The target, a JAB domain-containing protein from Shewanella halifaxensis, was represented by this sequence: MSGLVYMEFKGAGVTVYVNDDVVKIWLSSRQISFSTHEAFGVLIASTSEDRKEYWIESVTVPKPEDSSTRCSFILKDISHQLTVDKAFSDSEGQLIYLGTWHTHPQEKPVPSDIDKVDWKNCIKDNLDRRLFFVIVGTERVHIYTKGIFGFKALMPI

The starting binder was a 70-residue minibinder: GDSPEERARKRREYENFKARAMARLERAKAELFEGEEGDSEEEKERKRELARGMEARVEHVLQRYWEALQ

Predicted structure:
Amino acid sequence: MSGLVYMEFKGAGVTVYVNDDVVKIWLSSRQISFSTHEAFGVLIASTSEDRKEYWIESVTVPKPEDSSTRCSFILKDISHQLTVDKAFSDSEGQLIYLGTWHTHPQEKPVPSDIDKVDWKNCIKDNLDRRLFFVIVGTERVHIYTKGIFGFKALMPI
Amino acid sequence: GDSPEERARKRREYENFKARAMARLERAKAELFEGEEGDSEEEKERKRELARGMEARVEHVLQRYWEALQ
């Protein structure tokens, strides 16, 4: 709990800040037990005008029309989009969809081929912005973004 | 640098961000102190220390955000 050291990540020319309450959601969602299903959602974030700074201010979580197993998930529930739309409206356009998060049962996970395909599809649907993809392992949180030669992990600072 | 209009825009963006951050902080503090009347003095002090930590982290984030606007 009080061991949350990494609130900031840096790499690929950008810096990402994560709100404490988002980190709490990620840590409480970890797949610690064998029966814990994958948790997941979208990132709601703001960015600086030069697109070099990003603040992940809130996330959505699994909802009734979504589905998951220990090793996969499907984002279907319209509430994810409705939550993003409300955040955008309430923030006068400052808060936007900037990617996804999900849990892995490994301590220090790496993205799977399925993850990379999903992430490329998210990027294709959102060419106007840079996206971030968060994998929450049982021990480490990793944040990825697309670089020139594939997805790059940001370094905690 | 900035024009008066640009300074006003930056102030508005900062105040909106700060309002969101403060609302989250106050909610977190309210949840932390829920049921405090039954806590020992030691537990009350521990909660005050946690709250001060949360406040310090929010202040740090606000500072970084303001710097990014410049």
């Amino acid at each position: 709990m009080s061991g949350l050291v990494y609130m900031e990540f840096k790499g690929a020319g950008v810096t990402v800040y994560v709100n404490d309450d988002v980190v709490k959601i990620w840590l409480s969602s970890r797949q610690i037990s064998f029966s814990t299903h994958e948790a997941f959602g979208v990132l709601i974030a703001s960015t600086s005008e030069d697109r070099k700074e990003y603040w992940i201010e809130s996330v959505t979580v699994p909802k009734p029309e979504d589905s998951s197993t220990r090793c996969s998930f499907i984002l279907k529930d319209i509430s994810h989009q409705l939550t993003v739309d409300k955040a955008f409206s309430d923030s006068e356009g400052q808060l936007i969809y900037l990617g996804t998060w999900h849990t892995h049962p490994q301590e220090k996970p790496v993205p799977s081929d399925i993850d990379k395909v999903d992430w490329k599809n998210c990027i294709k649907d959102n060419l106007d912005r840079r996206l971030f993809f968060v994998i929450v392992g049982t021990e480490r949180v990793h944040i990825y973004t697309k670089g020139i030669f594939g997805f790059k992990a940001l370094m905690p600072i | 640098g900035d024009s008066p209009e640009e300074r006003a825009r930056k102030r508005r963006e900062y105040e909106n961000f700060k309002a969101r951050a403060m609302a989250r902080l106050e909610r977190a503090k309210a949840e932390l102190f829920e049921g405090e009347e039954g806590d020992s003095e030691e537990e009350k002090e521990r909660k005050r220390e946690l709250a001060r930590g949360m406040e310090a982290r929010v202040e740090h984030v606000l500072q970084r955000y303001w710097e990014a606007l410049q």

The binder laid two helices across a patch of target strands and loops. Near the middle, binder F17 and Y65 rested on target W55. Around them, binder R9, R12, R20, R24 and R57 formed salt bridges with the target's acidic E49, E92, E57, D21 and D20. All structures and binding changes here came from a computational model's assessment of predicted interfaces, with nothing measured. Every substitution was in the binder, and each mutant was compared with the parent, the best design up to then.

## Mutant 1

R9→D/N16→T/R20→S was predicted to bind much more weakly. On the first helix, R9 and R20 had paired with target E49 and E57, and N16 had hydrogen-bonded to E92. The mutant could not be placed reliably, perhaps because it offered less positive charge to an acidic surface.

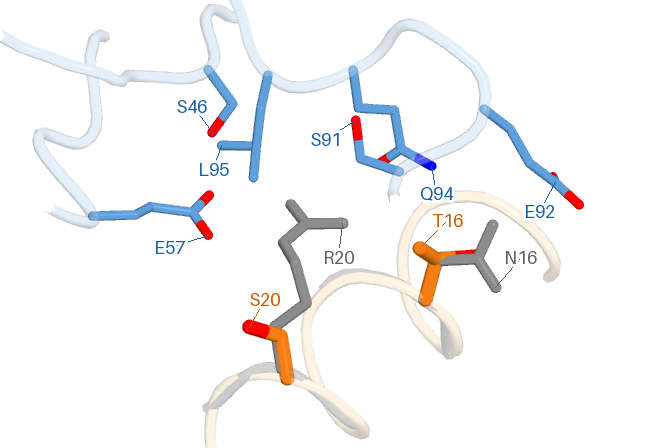
R20→S and N16→T overlaid on the parent's pose near target E57, E92 and L95, with old side chains gray, new ones orange and target residues blue. These views use one predicted model apiece and draw its polar contacts as dashes; the text counts only contacts that most of the models share.

## Mutant 2

Predicted binding was far weaker for R12→M/R64→Q/A68→L. R12 had formed a salt bridge with target E92, while on the second helix R64 had touched Y17 and A68 had touched E53 and W55. No dependable complex emerged, so any benefit of the larger leucine remained unknown.

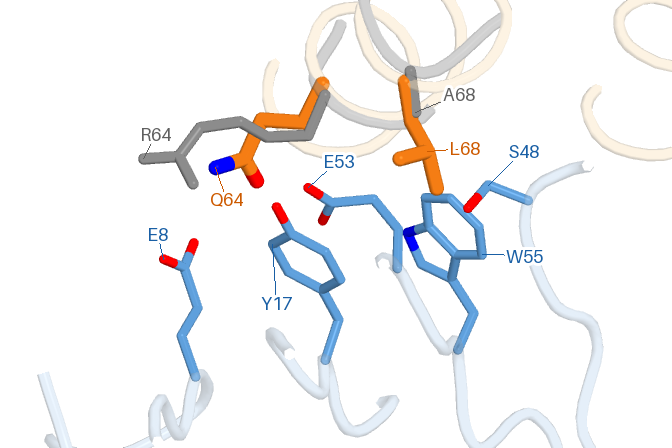
R64→Q and A68→L on the parent's pose, beside target Y17, E53 and W55.

## Mutant 3

E13→P/R20→F was also expected to bind much more weakly. E13 had rested against target Q94, and R20 had reached E57 and L95. The binder's position became uncertain, possibly because proline, which lacks a backbone hydrogen-bond donor, disrupted the first helix.

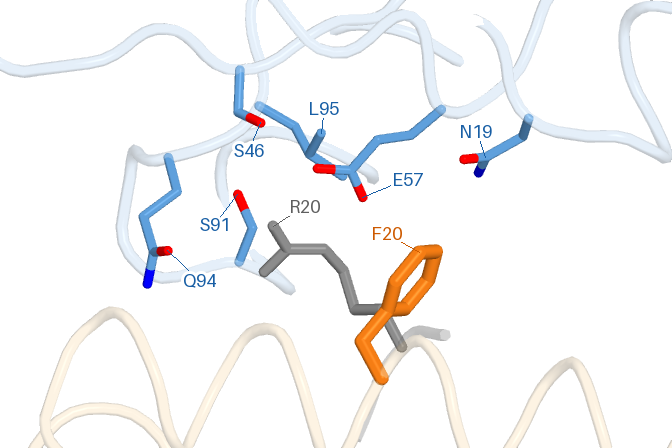
R20→F on the parent's pose, near target E57 and L95.

## Mutant 4

R20→K/A68→F was predicted to bind much more tightly and became the parent. Where alanine had reached only target E53 and W55, F68 also covered S46, T47, S48 and Y54. K20 made no lasting contact, giving up the arginine's salt bridge to E57.

The binder shifted as well. Its R9 left target E49 for Q94, N16 lost its hydrogen bond to E92, and R24 left E57 to sit between D20 and D21. The broad contact of the F68 ring probably outweighed the lost polar pairs, although neither substitution was tested alone.

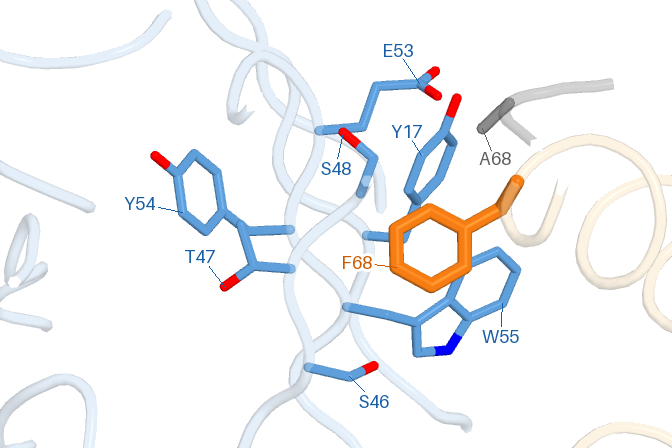
A68→F among target S46, T47, S48, E53, Y54 and W55.

## Mutant 5

With R12→K/R24→E/Y65→I, the model predicted much weaker binding and found no trustworthy arrangement. R12 had paired with target E92, R24 with D20 and D21, and Y65 had contacted W55 and E57. A glutamate facing the aspartates would likely be repelled.

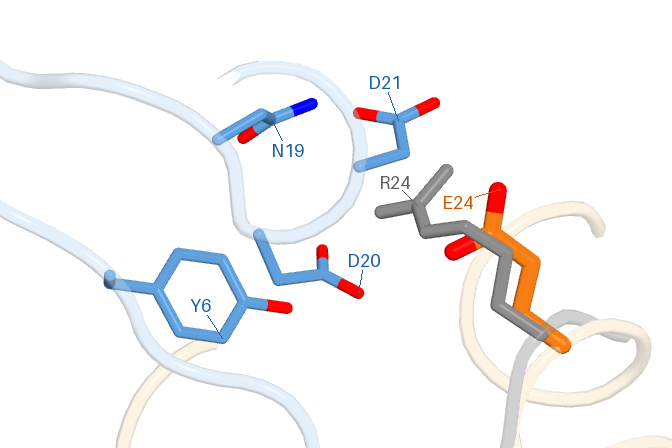
R24→E on the parent's pose, near target D20 and D21.

## Mutant 6

R9→Q/R57→Q/R64→T was computed to bind far more weakly. R9 had hydrogen-bonded to target Q94 and R57 to the backbone of L4, while R64 had paired with E8 and lain across Y17 and W55. The shorter, neutral replacements may have lacked arginine's reach and charge, but their placement was too uncertain to tell.

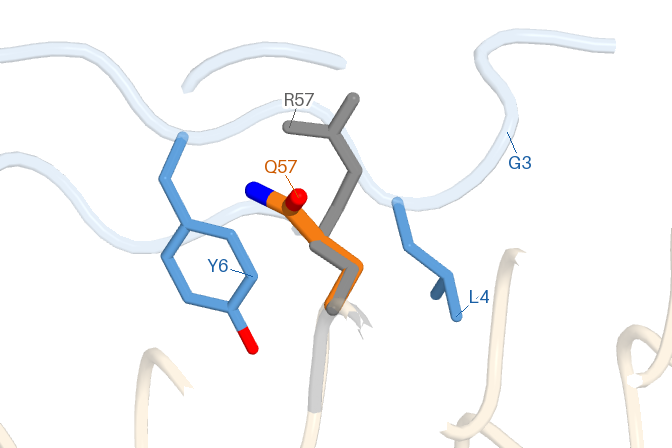
R57→Q on the parent's pose, beside target G3, L4 and Y6.

## Mutant 7

The prediction for F17→N/V61→W/F68→Y was much weaker binding. All three original side chains had touched target W55, with V61 also meeting Y6. Removing one ring while adding bulk nearby plausibly spoiled the fit, though there was no reliable structure to confirm it.

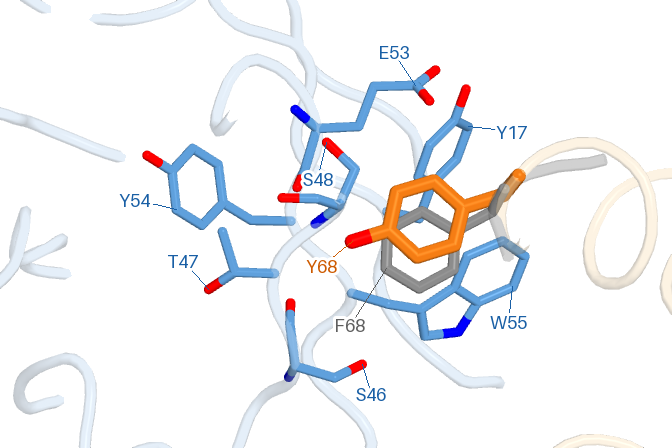
F68→Y on the parent's pose, near target S46, S48, E53 and W55.

## Mutant 8

R24→K/R57→I was predicted to bind far more weakly, with no clear docking position. Lysine preserved the charge facing target D20 and D21, though it offers fewer hydrogen-bond donors than arginine. Isoleucine's side chain could not replace R57's hydrogen bond to the L4 backbone.

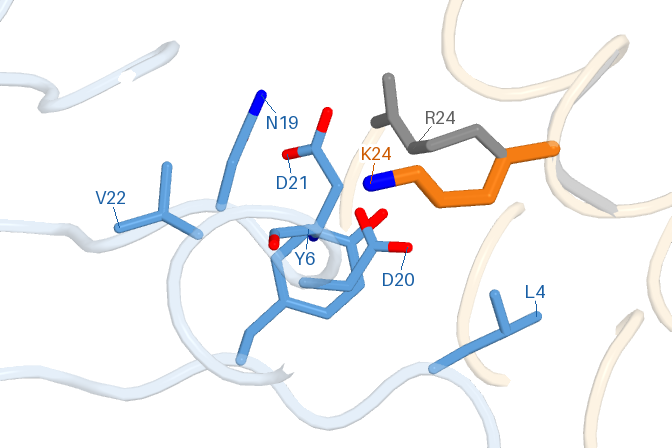
R24→K on the parent's pose, near target N19, D20 and D21.

## Mutant 9

E13→I/F68→A was expected to bind more weakly. I13 still touched target Q94 and removed a negative charge from beside E57, but A68 reached only S48 and W55. The binder moved, and its R64 gained a salt bridge to E53, apparently too little to make up for the missing ring.

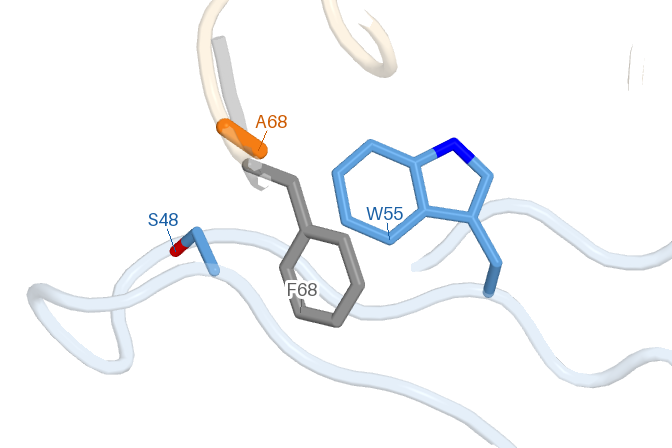
F68→A beside target S48 and W55, with the parent overlaid on the mutant's pose.

## Mutant 10

Tighter binding was predicted for E13→T/V58→F/V61→L, which became the new parent. T13 lost contact with target Q94 but removed the like-charge pairing with E57. F58 settled against L4, which valine had only grazed, and L61 kept the contacts with Y6 and W55.

Nearby, binder R57 gained a hydrogen bond to the target's G3 backbone and H60 gained one to Y6, while binder K10 lost a salt bridge to E49. Fuller hydrophobic packing and reduced repulsion may both have helped.

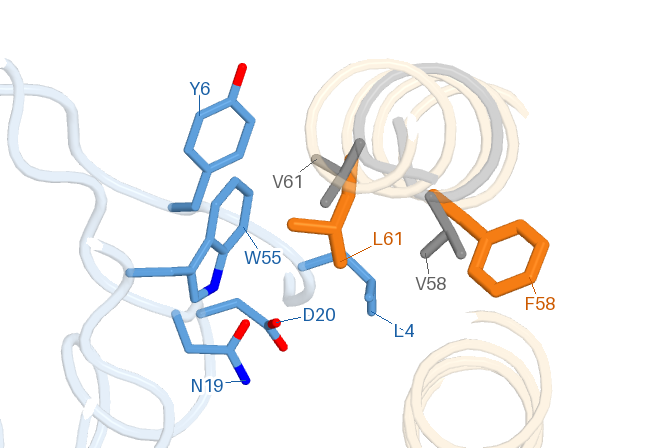
V61→L and V58→F beside target L4, Y6 and W55.

## Mutant 11

R24→K/L50→A was predicted to bind much more weakly. Yet K24 kept the salt bridges to target D20 and D21 and added contact with L4, and position 50 had no consistent target contact before or after. Binder R57 slipped off L4, but the contacts did not explain so large a drop.

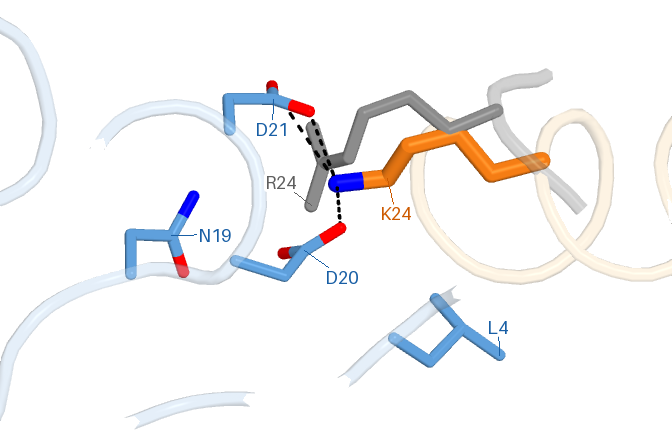
R24→K beside target L4, D20 and D21.

## Mutant 12

For R12→P/L25→T/F68→L, computed binding was far weaker and the complex ill-defined. R12 had paired with target E92, L25 had met L4, and F68 had covered the patch beside W55. Proline may have distorted the first helix, while threonine and leucine offered less nonpolar surface than the residues they replaced.

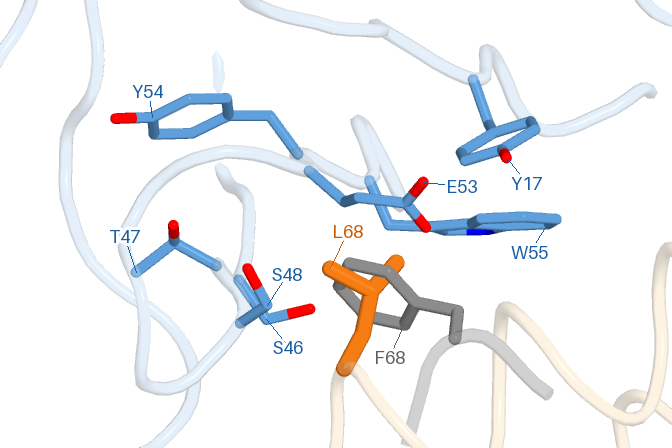
F68→L near target S46, S48, E53 and W55.

## Mutant 13

R9→S/L61→Y/Y65→F was expected to bind much more weakly. S9 lost target Q94 and only brushed E92, while F65 stayed on W55. Y61 kept Y6 and W55, reached L4, and hydrogen-bonded to N19 and D20, but binder F17 lost touch with N19. The tyrosine may have crowded this area; its extra contacts did not rescue the combination.

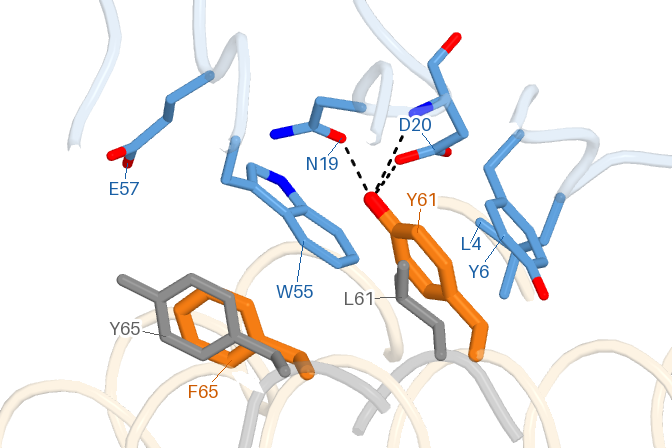
L61→Y and Y65→F near target Y6, N19, D20 and W55.

## Mutant 14

A21→L/L61→I/F68→A gave much weaker predicted binding and no credible placement. A21 had only skimmed target L4, and L61 had lain against Y6 and W55. Losing the F68 ring probably contributed, as in mutant 9, and added bulk at 21 or a differently branched side chain at 61 may have compounded it.

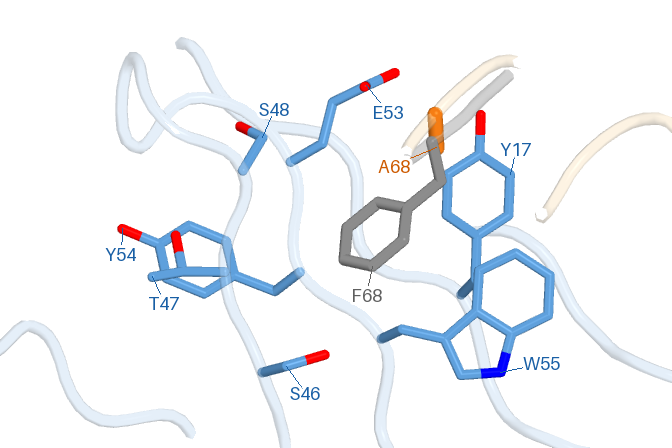
F68→A on the parent's pose, near target S48, E53 and W55.

## Mutant 15

The model predicted that R12→T/F17→T would bind far more weakly, and left its position unresolved. Small, neutral threonine seemed a poor substitute both for R12's salt bridge to target E92 and for F17's ring against N19 and W55.

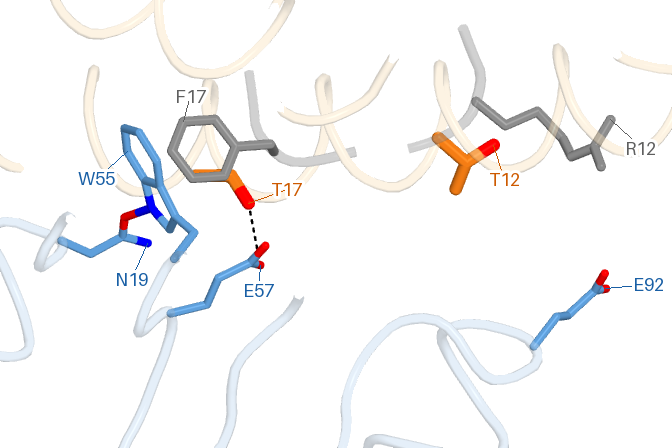
F17→T and R12→T near target N19, W55 and E92.

## Mutant 16

R24→M/L61→G was likewise computed to bind much more weakly, without a reliable pose. Methionine had no charge to offer target D20 and D21. Glycine removed the side chain lying against Y6 and W55, and may have loosened the second helix too.

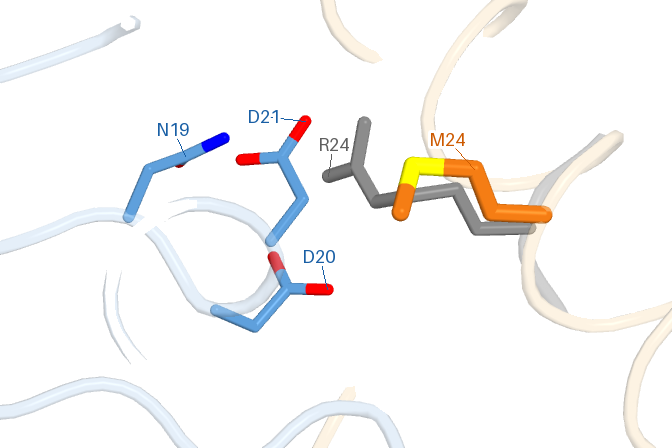
R24→M on the parent's pose, near target D20 and D21.

## Mutant 17

Y65→R/F68→A was predicted to bind far more weakly. Both original rings had touched target W55, so removing them together probably stripped away much of the central packing. The model could not settle where this mutant sat.

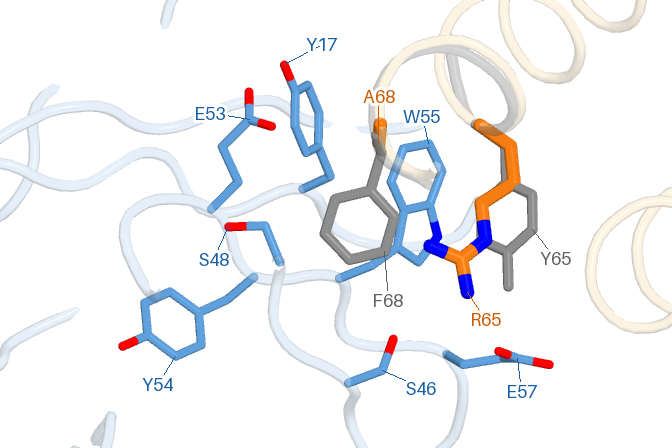
F68→A and Y65→R on the parent's pose, near target E53, W55 and E57.

## What the target wants

The best design was mutant 10, carrying E13→T/R20→K/V58→F/V61→L/A68→F relative to the start. It had a confidently modelled interface and was predicted to bind much more tightly than the starting binder.

Its sequence was: GDSPEERARKRRTYENFKAKAMARLERAKAELFEGEEGDSEEEKERKRELARGMEARFEHLLQRYWEFLQ

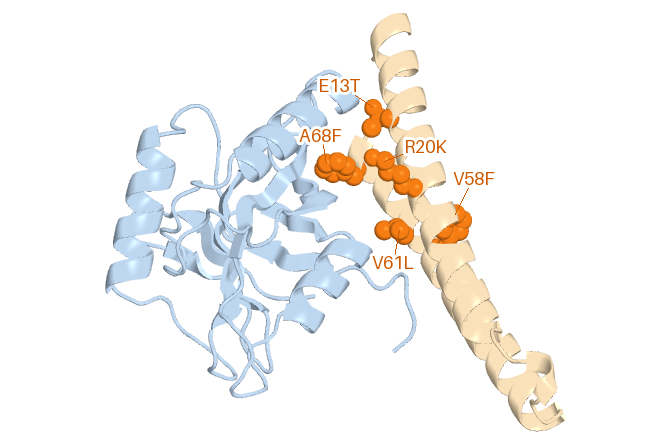
The final complex, with the target pale blue, the binder pale orange and side chains that differ from the start shown as orange spheres.

The predictions favored a hydrophobic cluster around target W55: binder F17 and Y65 as aromatic rings, a medium aliphatic side chain at 61 that also met Y6, and phenylalanine at 68 spanning S46–S48 and E53–W55. Hydrophobic L25 and F58 extended this surface to target L4.

Around that cluster, they favored binder arginines: R12 for target E92, R24 for D20 and D21, R64 for E8, R9 for Q94 and R57 for the backbone near G3, with H60 hydrogen-bonding to Y6. The starting salt bridge from R20 proved dispensable, and a neutral residue suited position 13, near target E57.

The predictions argued against shrinking the central rings, placing large aromatics at 61, putting proline or glycine in the helices, and replacing the interface arginines, especially with acidic residues. Because every mutant combined substitutions, these preferences remained inferences from groups of changes.